Q: What is the target?

A: A DUF1844 domain-containing protein from Mesoaciditogaceae, or possibly one domain of it. The binder is an 83-residue minibinder.

Q: Here is the target sequence: MMEEENKTDNSEEERSKIYLSPKELISLTFEIIEEKVWISMGLVSDTDGNLHRSKEDAKFLIDILLKMSEVMDQKFEKQEVLEIKNQLSNLQLNFVNQFKEQ

And the starting binder: QSQEQRRRQAEQYEEFAKRLARRIVSIARKILEQIEELIKEAPGDPEAQRILRILRIIVIAIAAILLLRLYIKRRRAFAALSQ

Modelled complex:
């Protein structure tokens, strides 16, 4: 039995890069929730073709994203946090515009 | 007064949708690379290689389905917002 196969197959650098970090997972989760905000505002249909407009759902999801951003601020790079805050600002402005009363 | 708002919303959603598409592709690529490494590590185990090749197809299929669903949402969003 040759230990050389273990050394040859040992791409330790490559295995480290394949790991999905918590930061990447959190970023994906944020974006998935962001999609539901767009759907809940009635601006984007779901894949079934239906609009699922709900002020309550949109507000709840935006509140979740806001709390996530506060925690992310502690671990993410400043540039990443600025991008997230910009995305949230756009969502909040769209929320107000979609559900304002005259 | 709301037509400029709808145009800005369409641009914001398109930017978001491209980010999400890129993230889906990036994650799928990382998983496929890990599967390929496992196939290389087991050259003398044909049953393991068969299972890993099937898993590779499944990952590609899931990523393709997610991207297709996102594409459909982008097409419907543009149609609705351009009215």
């Amino acid at each position: 039995m040759m230990e050389e196969e273990n050394k040859t197959d040992n791409s330790e650098e490559e295995r480290s890069k394949i790991y999905l970090s918590p930061k990447e997972l959190i970023s994906l989760t944020f974006e998935i929730i962001e999609e539901k905000v767009w759907i809940s505002m009635g601006l984007v249909s779901d894949t079934d073709g239906n609009l699922h407009r709900s002020k309550e759902d949109a507000k709840f999801l935006i509140d979740i994203l806001l709390k996530m951003s506060e925690v992310m601020d502690q671990k993410f790079e400043k540039q990443e946090v600025l991008e997230i805050k910009n995305q949230l600002s756009n969502l909040q402005l769209n929320f107000v515009n979609q559900f304002k009363e005259q | 007064q709301s037509q400029e708002q709808r145009r800005r919303q369409a641009e914001q959603y398109e930017e978001f949708a491209k980010r999400l598409a890129r993230r889906i592709v990036s994650i799928a690529r990382k998983i496929l690379e890990q599967i390929e490494e496992l196939i290389k590590e087991a050259p003398g185990d044909p049953e393991a290689q068969r299972i890993l090749r099937i898993l590779r197809i499944i990952v590609i299929a899931i990523a393709a389905i997610l991207l297709l669903r996102l594409y459909i949402k982008r097409r419907r969003a543009f149609a609705a917002l351009s009215q």

Where is the site?

A: Mainly along the target's helical surface from E24 to I39, extending to K17–L20, the L43–G49 loop and helical residues from Q87 to N97. It mixes acidic and hydrophobic side chains. Every structure and binding effect here is computed, not measured. Mutations are always in the binder, and each design is compared with the parent, the best design so far.

Q: What's the predicted verdict on A42N+E47R: tighter, looser or the same?

A: Tighter, and this becomes the parent. Neither the loop position 42 nor position 47 in helix 2 touches the target steadily, before or after, so contacts don't explain the gain. A more positive charge might suit the acidic site.

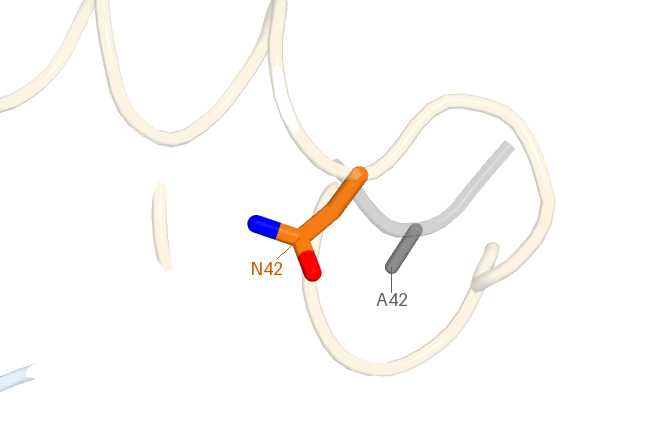
A42N, with no target residue near enough to draw; close-ups show old side chains in gray, new ones in orange and target residues in blue. These views use one predicted model apiece and draw its polar contacts as dashes; a bond that most other predictions lack is treated as absent in the text.

Q: Does R23L+L38D damage predicted binding?

A: It does, so the parent stays. In helix 1, leucine 23 still lies against target S27 and L28 but loses arginine's salt bridge to E31. Aspartate 38 trades a hydrophobic contact with target I18 for contact with K17. Binder K73 also loses its salt bridge to target D46. Either mutation could be responsible.

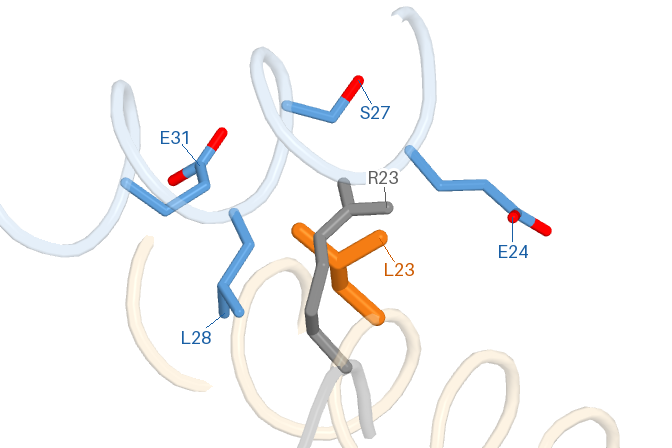
R23L beside target E24, S27, L28 and E31.

Q: What's the computed outcome of R23H+R76Y?

A: A large reduction. Histidine 23 keeps the contacts with target S27 and L28, but offers E31 a hydrogen bond in place of a salt bridge. In helix 2, R76 donates a hydrogen bond to the backbone of target D46, whereas tyrosine finds no steady partner. Weakening both polar links may explain it.

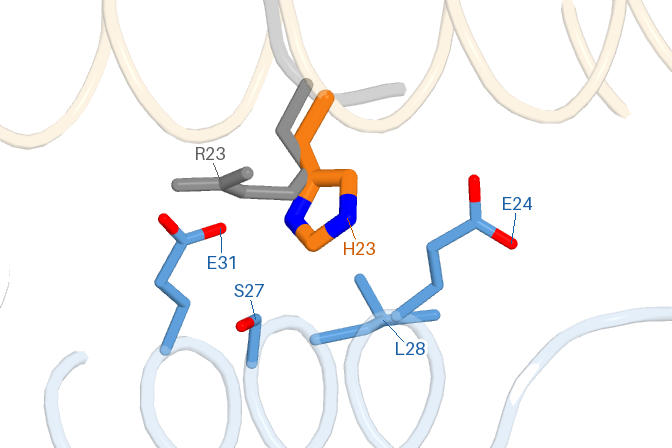
R23H with target E24, S27, L28 and E31.

Q: Is I27M+A77V predicted to be tighter, looser or the same?

A: Looser. Methionine 27 meets the same target leucines as isoleucine, L20 and L28, and valine 77 only grazes target L43 and V44. Binder F16 loses contact with target W38. The larger side chains gain little and may disturb the fit.

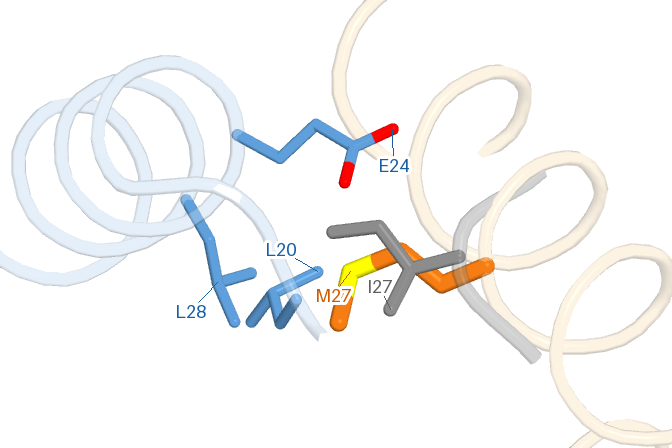
I27M near target L20, E24 and L28.

Q: Does Y13M+R19T hurt binding in the model?

A: It does, badly, and the binder can no longer be placed with confidence. In the parent's helix 1, Y13 rests against target W38 and V44 and hydrogen-bonds to E35, while R19 forms salt bridges with target E34 and E83. Methionine lacks the ring and hydroxyl, and threonine lacks the reach and charge. At least one of the originals probably anchors the interface.

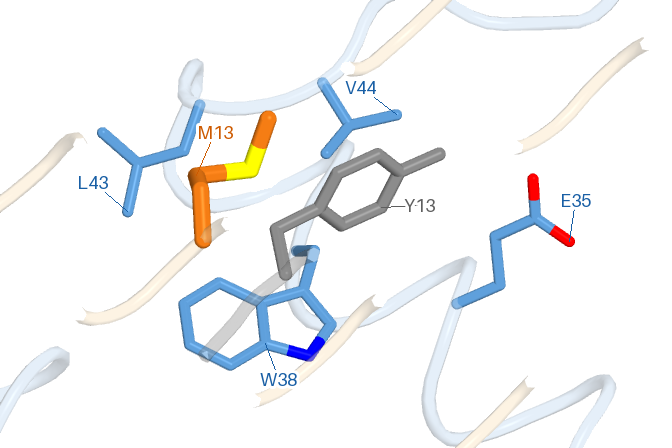
Y13M with target E35, W38, L43 and V44.

Q: What does Q1Y+F16H+R23L do to expected binding?

A: No meaningful shift, so the parent stays. Histidine 16 keeps phenylalanine's contacts with target E31, E34, E35 and W38, and adds hydrogen bonds to E31 and E35. Leucine 23 touches target S27, L28 and E31 without the salt bridge. Position 1 stays clear of the target. The gains and losses may cancel.

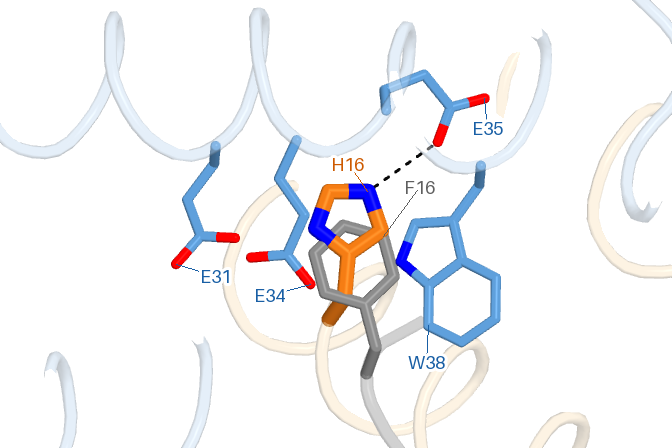
F16H among target E31, E34, E35 and W38.

Q: What's the predicted verdict on Q9E+L20F+R76P?

A: About the same, and it isn't kept. Glutamate 9 hydrogen-bonds to target Q98 instead of N94. Phenylalanine 20 settles against target E31, I32 and E35, where leucine makes only glancing contacts. Proline 76 gives up the bond to the target's D46 backbone. The binder also shifts position, so the added contacts may be offsetting that loss.

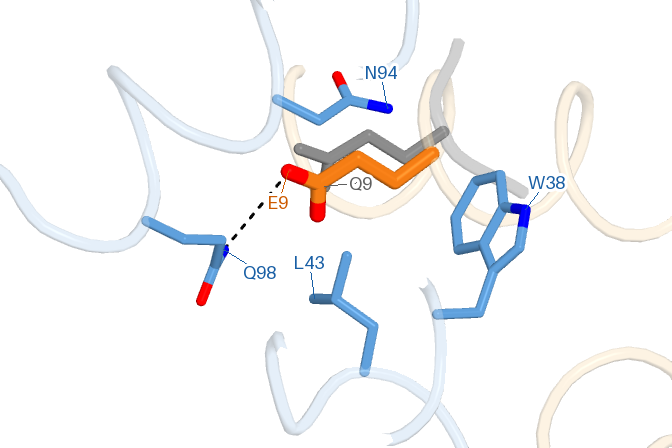
Q9E near target W38, L43, N94 and Q98.

Q: Does F16H+R23L+I51R damage predicted binding?

A: It doesn't; binding improves, and this becomes the parent. Histidine 16 again hydrogen-bonds to target E31 and E35, plausibly suiting that acidic patch better than phenylalanine. Leucine 23 covers target S27, L28 and E31. The same pair is neutral alongside Q1Y, which suggests that I51R helps or Q1Y hinders. Position 51, in helix 2, has no steady target contact, so any benefit would be indirect, perhaps through charge.

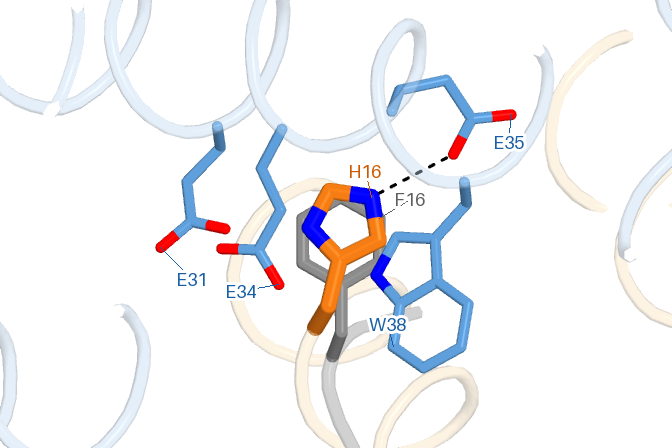
F16H beside target E31, E34, E35 and W38.

Q: What's the computed outcome of Q9I+I27V?

A: An improvement, and both are carried forward. Position 9 gives up hydrogen bonds to target N94 and Q98, and its isoleucine lies against W38, a natural hydrophobic partner. Valine 27 keeps the contacts with target L20, E24 and L28. Nearby, binder S26 gains a hydrogen bond to target E24, and binder K30 reaches I18. The smaller valine may let helix 1 sit closer, though the credit can't be divided.

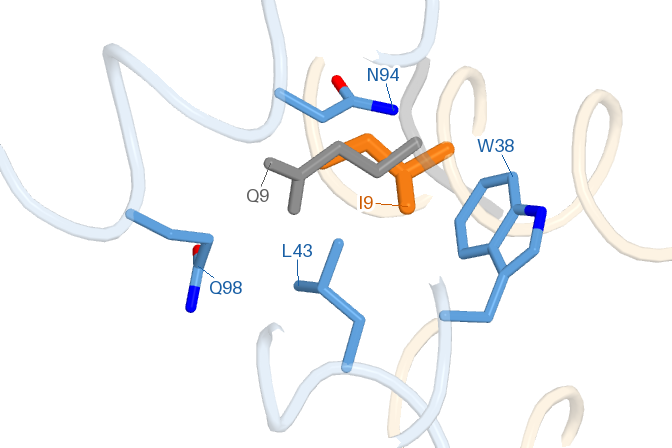
Q9I with target W38, L43, N94 and Q98.

Q: Is Q34N+L70A expected to bind tighter, looser or the same?

A: Looser. Asparagine 34 still touches target I18, and alanine 70 loses only a faint contact with target E35. Such small differences don't explain the drop. Asparagine's lower helix propensity could contribute.

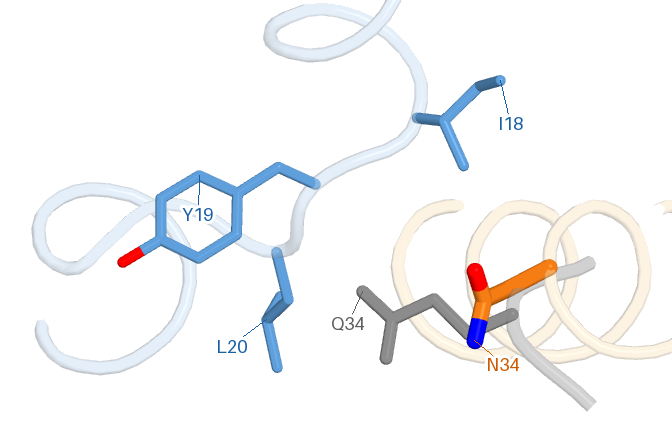
Q34N near target I18, Y19 and L20.

Q: Does L23K+R76F hurt binding in the model?

A: It does. Lysine 23 contacts target S27, L28 and E31 as leucine does, but forms no salt bridge to repay bringing a charge there. Phenylalanine 76 cannot replace arginine's hydrogen bonds to the backbone of target D46 and T47. Binder S26 and V27 also lose hold of target E24.

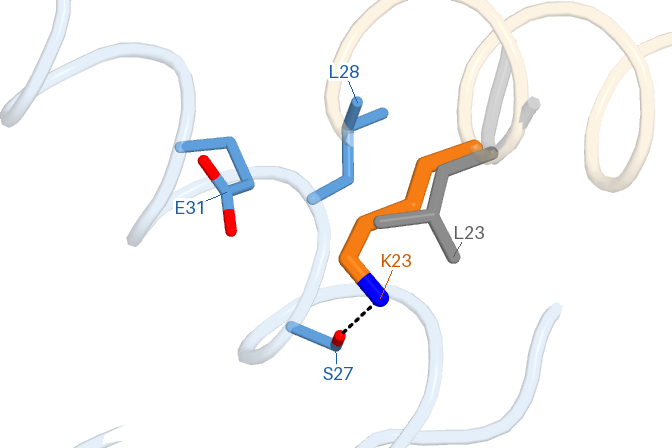
L23K by target S27, L28 and E31, with the old binder overlaid on the new pose.

Q: What does L38D+K40R+A77L do to predicted binding?

A: It reduces it. Aspartate 38 just brushes target K17, position 40 stays off the interface, and leucine 77 makes fuller contact with target V44. Elsewhere, the binder loses its V27 contact with target E24, its K30 contact with I18 and its R76 bond to the D46 backbone. Those losses may outweigh the added hydrophobic contact.

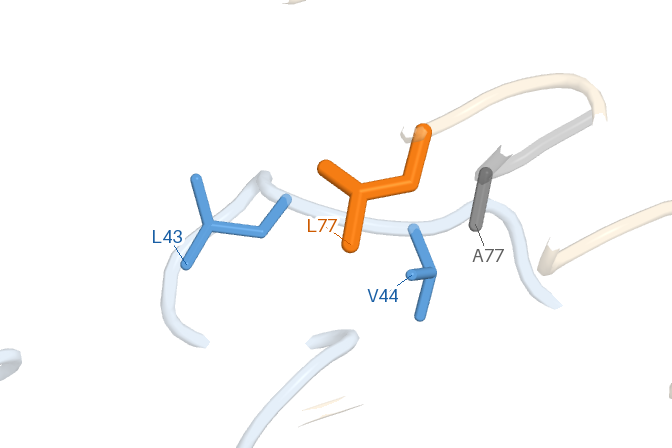
A77L beside target L43 and V44.

Q: What's the predicted verdict on Q34S+R69I+K73R?

A: Looser. Serine 34 still touches target I18. In helix 2, isoleucine 69 loses the salt bridge to target D46 and most of the contact with T47. Arginine 73 keeps lysine's bridge to target E35, adds one to D46 and hydrogen-bonds to T47. That apparently doesn't compensate, and binder K30 also slips off target I18.

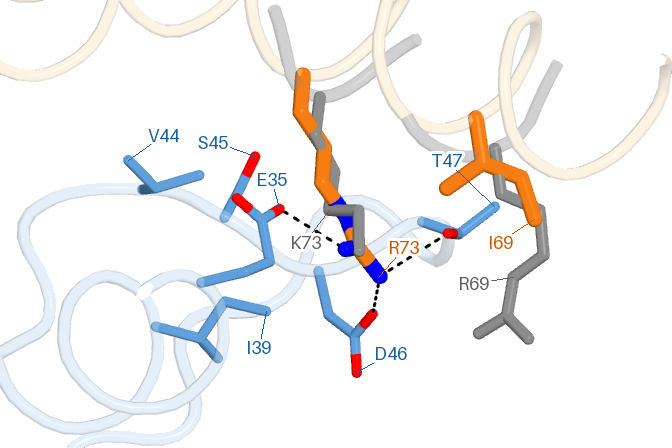
K73R+R69I with target E35, V44, D46 and T47.

Q: Does Q1Y+L38D damage computed binding?

A: It does, severely. Tyrosine 1 now touches target N97 and hydrogen-bonds to Q98, while position 38 has no steady contact before or after. Binder V27 loses target E24, and binder K30 loses I18. Every design with L38D fares worse, so aspartate may unsettle this end of helix 1, though it never appears alone.

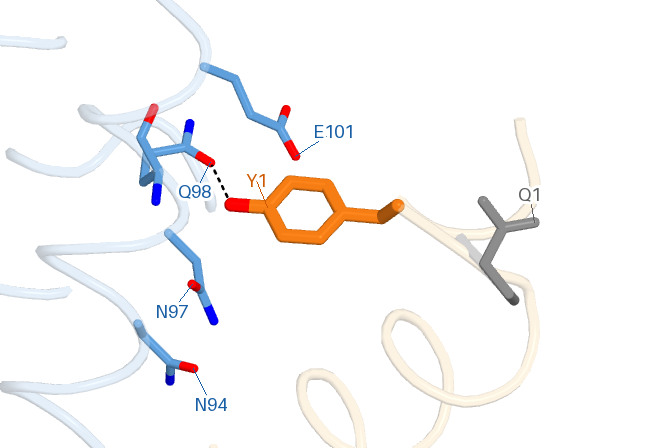
Q1Y near target N94, N97, Q98 and E101, with the old binder overlaid on the new pose.

Q: What's the expected outcome of I9Q+V27I+R76K?

A: A reduction. Glutamine 9 regains its bonds to target N94 and Q98 but leaves W38. Isoleucine 27 keeps target L20 and L28 but loses E24, and the binder's S26 bond to E24 and K30 contact with I18 disappear. Lysine 76 only skims target S45 and G49, so charge alone doesn't seem to reproduce arginine's backbone bonds. This fits the earlier gain from Q9I+I27V, although R76K clouds the comparison.

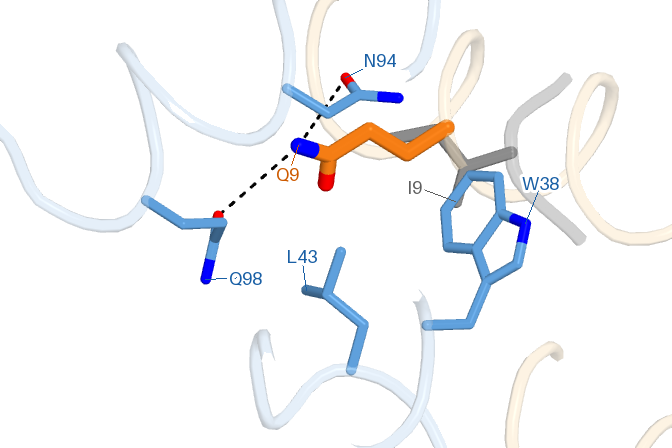
I9Q with target W38, L43, N94 and Q98.

Q: Is K73Y+R76E predicted to be tighter, looser or the same?

A: Looser. Tyrosine 73 lies along the target loop and takes over the backbone bonds to D46 and T47, but lysine's salt bridge to target E35 is gone. Glutamate 76 hydrogen-bonds to target S45 instead. Removing positive charges and adding a negative one beside an acidic loop is a likely cost.

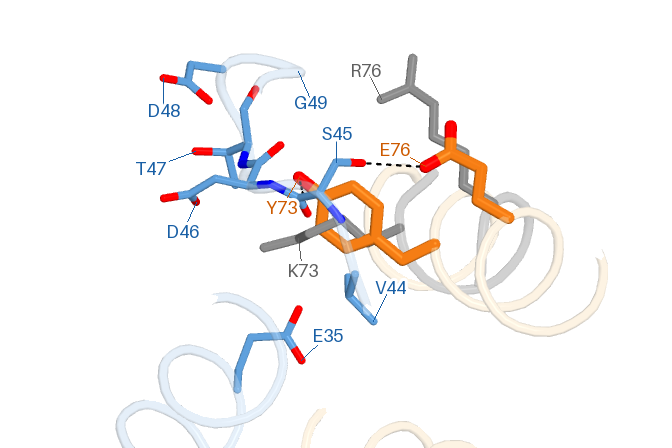
K73Y+R76E along target E35 and the V44–G49 loop.

Q: Does H16K+S26H+E33V hurt binding in the model?

A: It does, by a wide margin. Lysine 16 forms salt bridges with target E31 and E35 but loses the ring's contact with W38. Histidine 26 keeps a hydrogen bond to target E24, and valine 33 loses slight contacts with target K17 and I18. Binder R19, V27 and K30 also lose contacts. A ring at 16 may matter more than charge, though bulk at 26 could also disturb the fit.

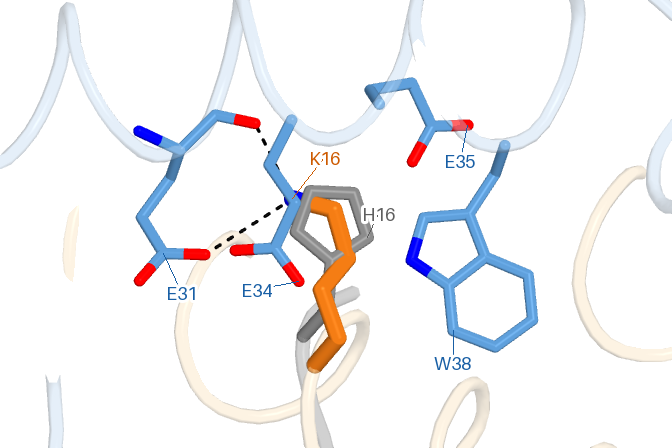
H16K among target E31, E34, E35 and W38.

Q: Which design is best overall?

A: The one carrying Q9I+F16H+R23L+I27V+A42N+E47R+I51R. It is predicted to bind far better than the starting binder, with a confidently modelled interface.

Its sequence: QSQEQRRRIAEQYEEHAKRLARLIVSVARKILEQIEELIKENPGDPRAQRRLRILRIIVIAIAAILLLRLYIKRRRAFAALSQ

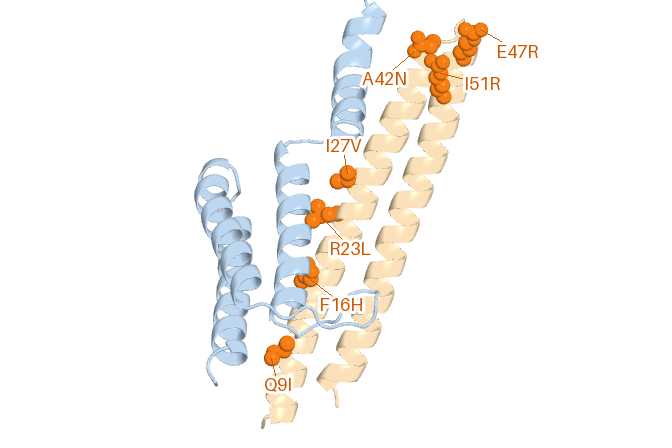
The final complex, with the target in pale blue, the binder in pale orange and side chains that differ from the start as orange spheres.

Q: What does this target want from a binder?

A: Mutations come in groups, so preferences at single positions are inferences. On binder helix 1, the predictions favor a hydrophobic residue at 9 and tyrosine at 13 against target W38, with Q12 bonding to target N94. They favor a hydrogen-bonding ring at 16 and arginine at 19 facing target E31, E34 and E35. Further along, they favor leucine at 23 and compact valine at 27 over target L28, with S26 and K30 holding target E24, and Q34 beside target I18.

On helix 2, they favor basic side chains: R69 for target D46, K73 for E35 and R76 for the loop backbone, although one design loses R76 without a net cost. Arginines at 47 and 51, away from the interface, also accompany gains.

The predictions disfavor aspartate at 38, methionine at 27, lysine at 16, histidine or lysine at 23, replacing Y13 and R19 together, and stripping positive charge from beside the target's acidic loop.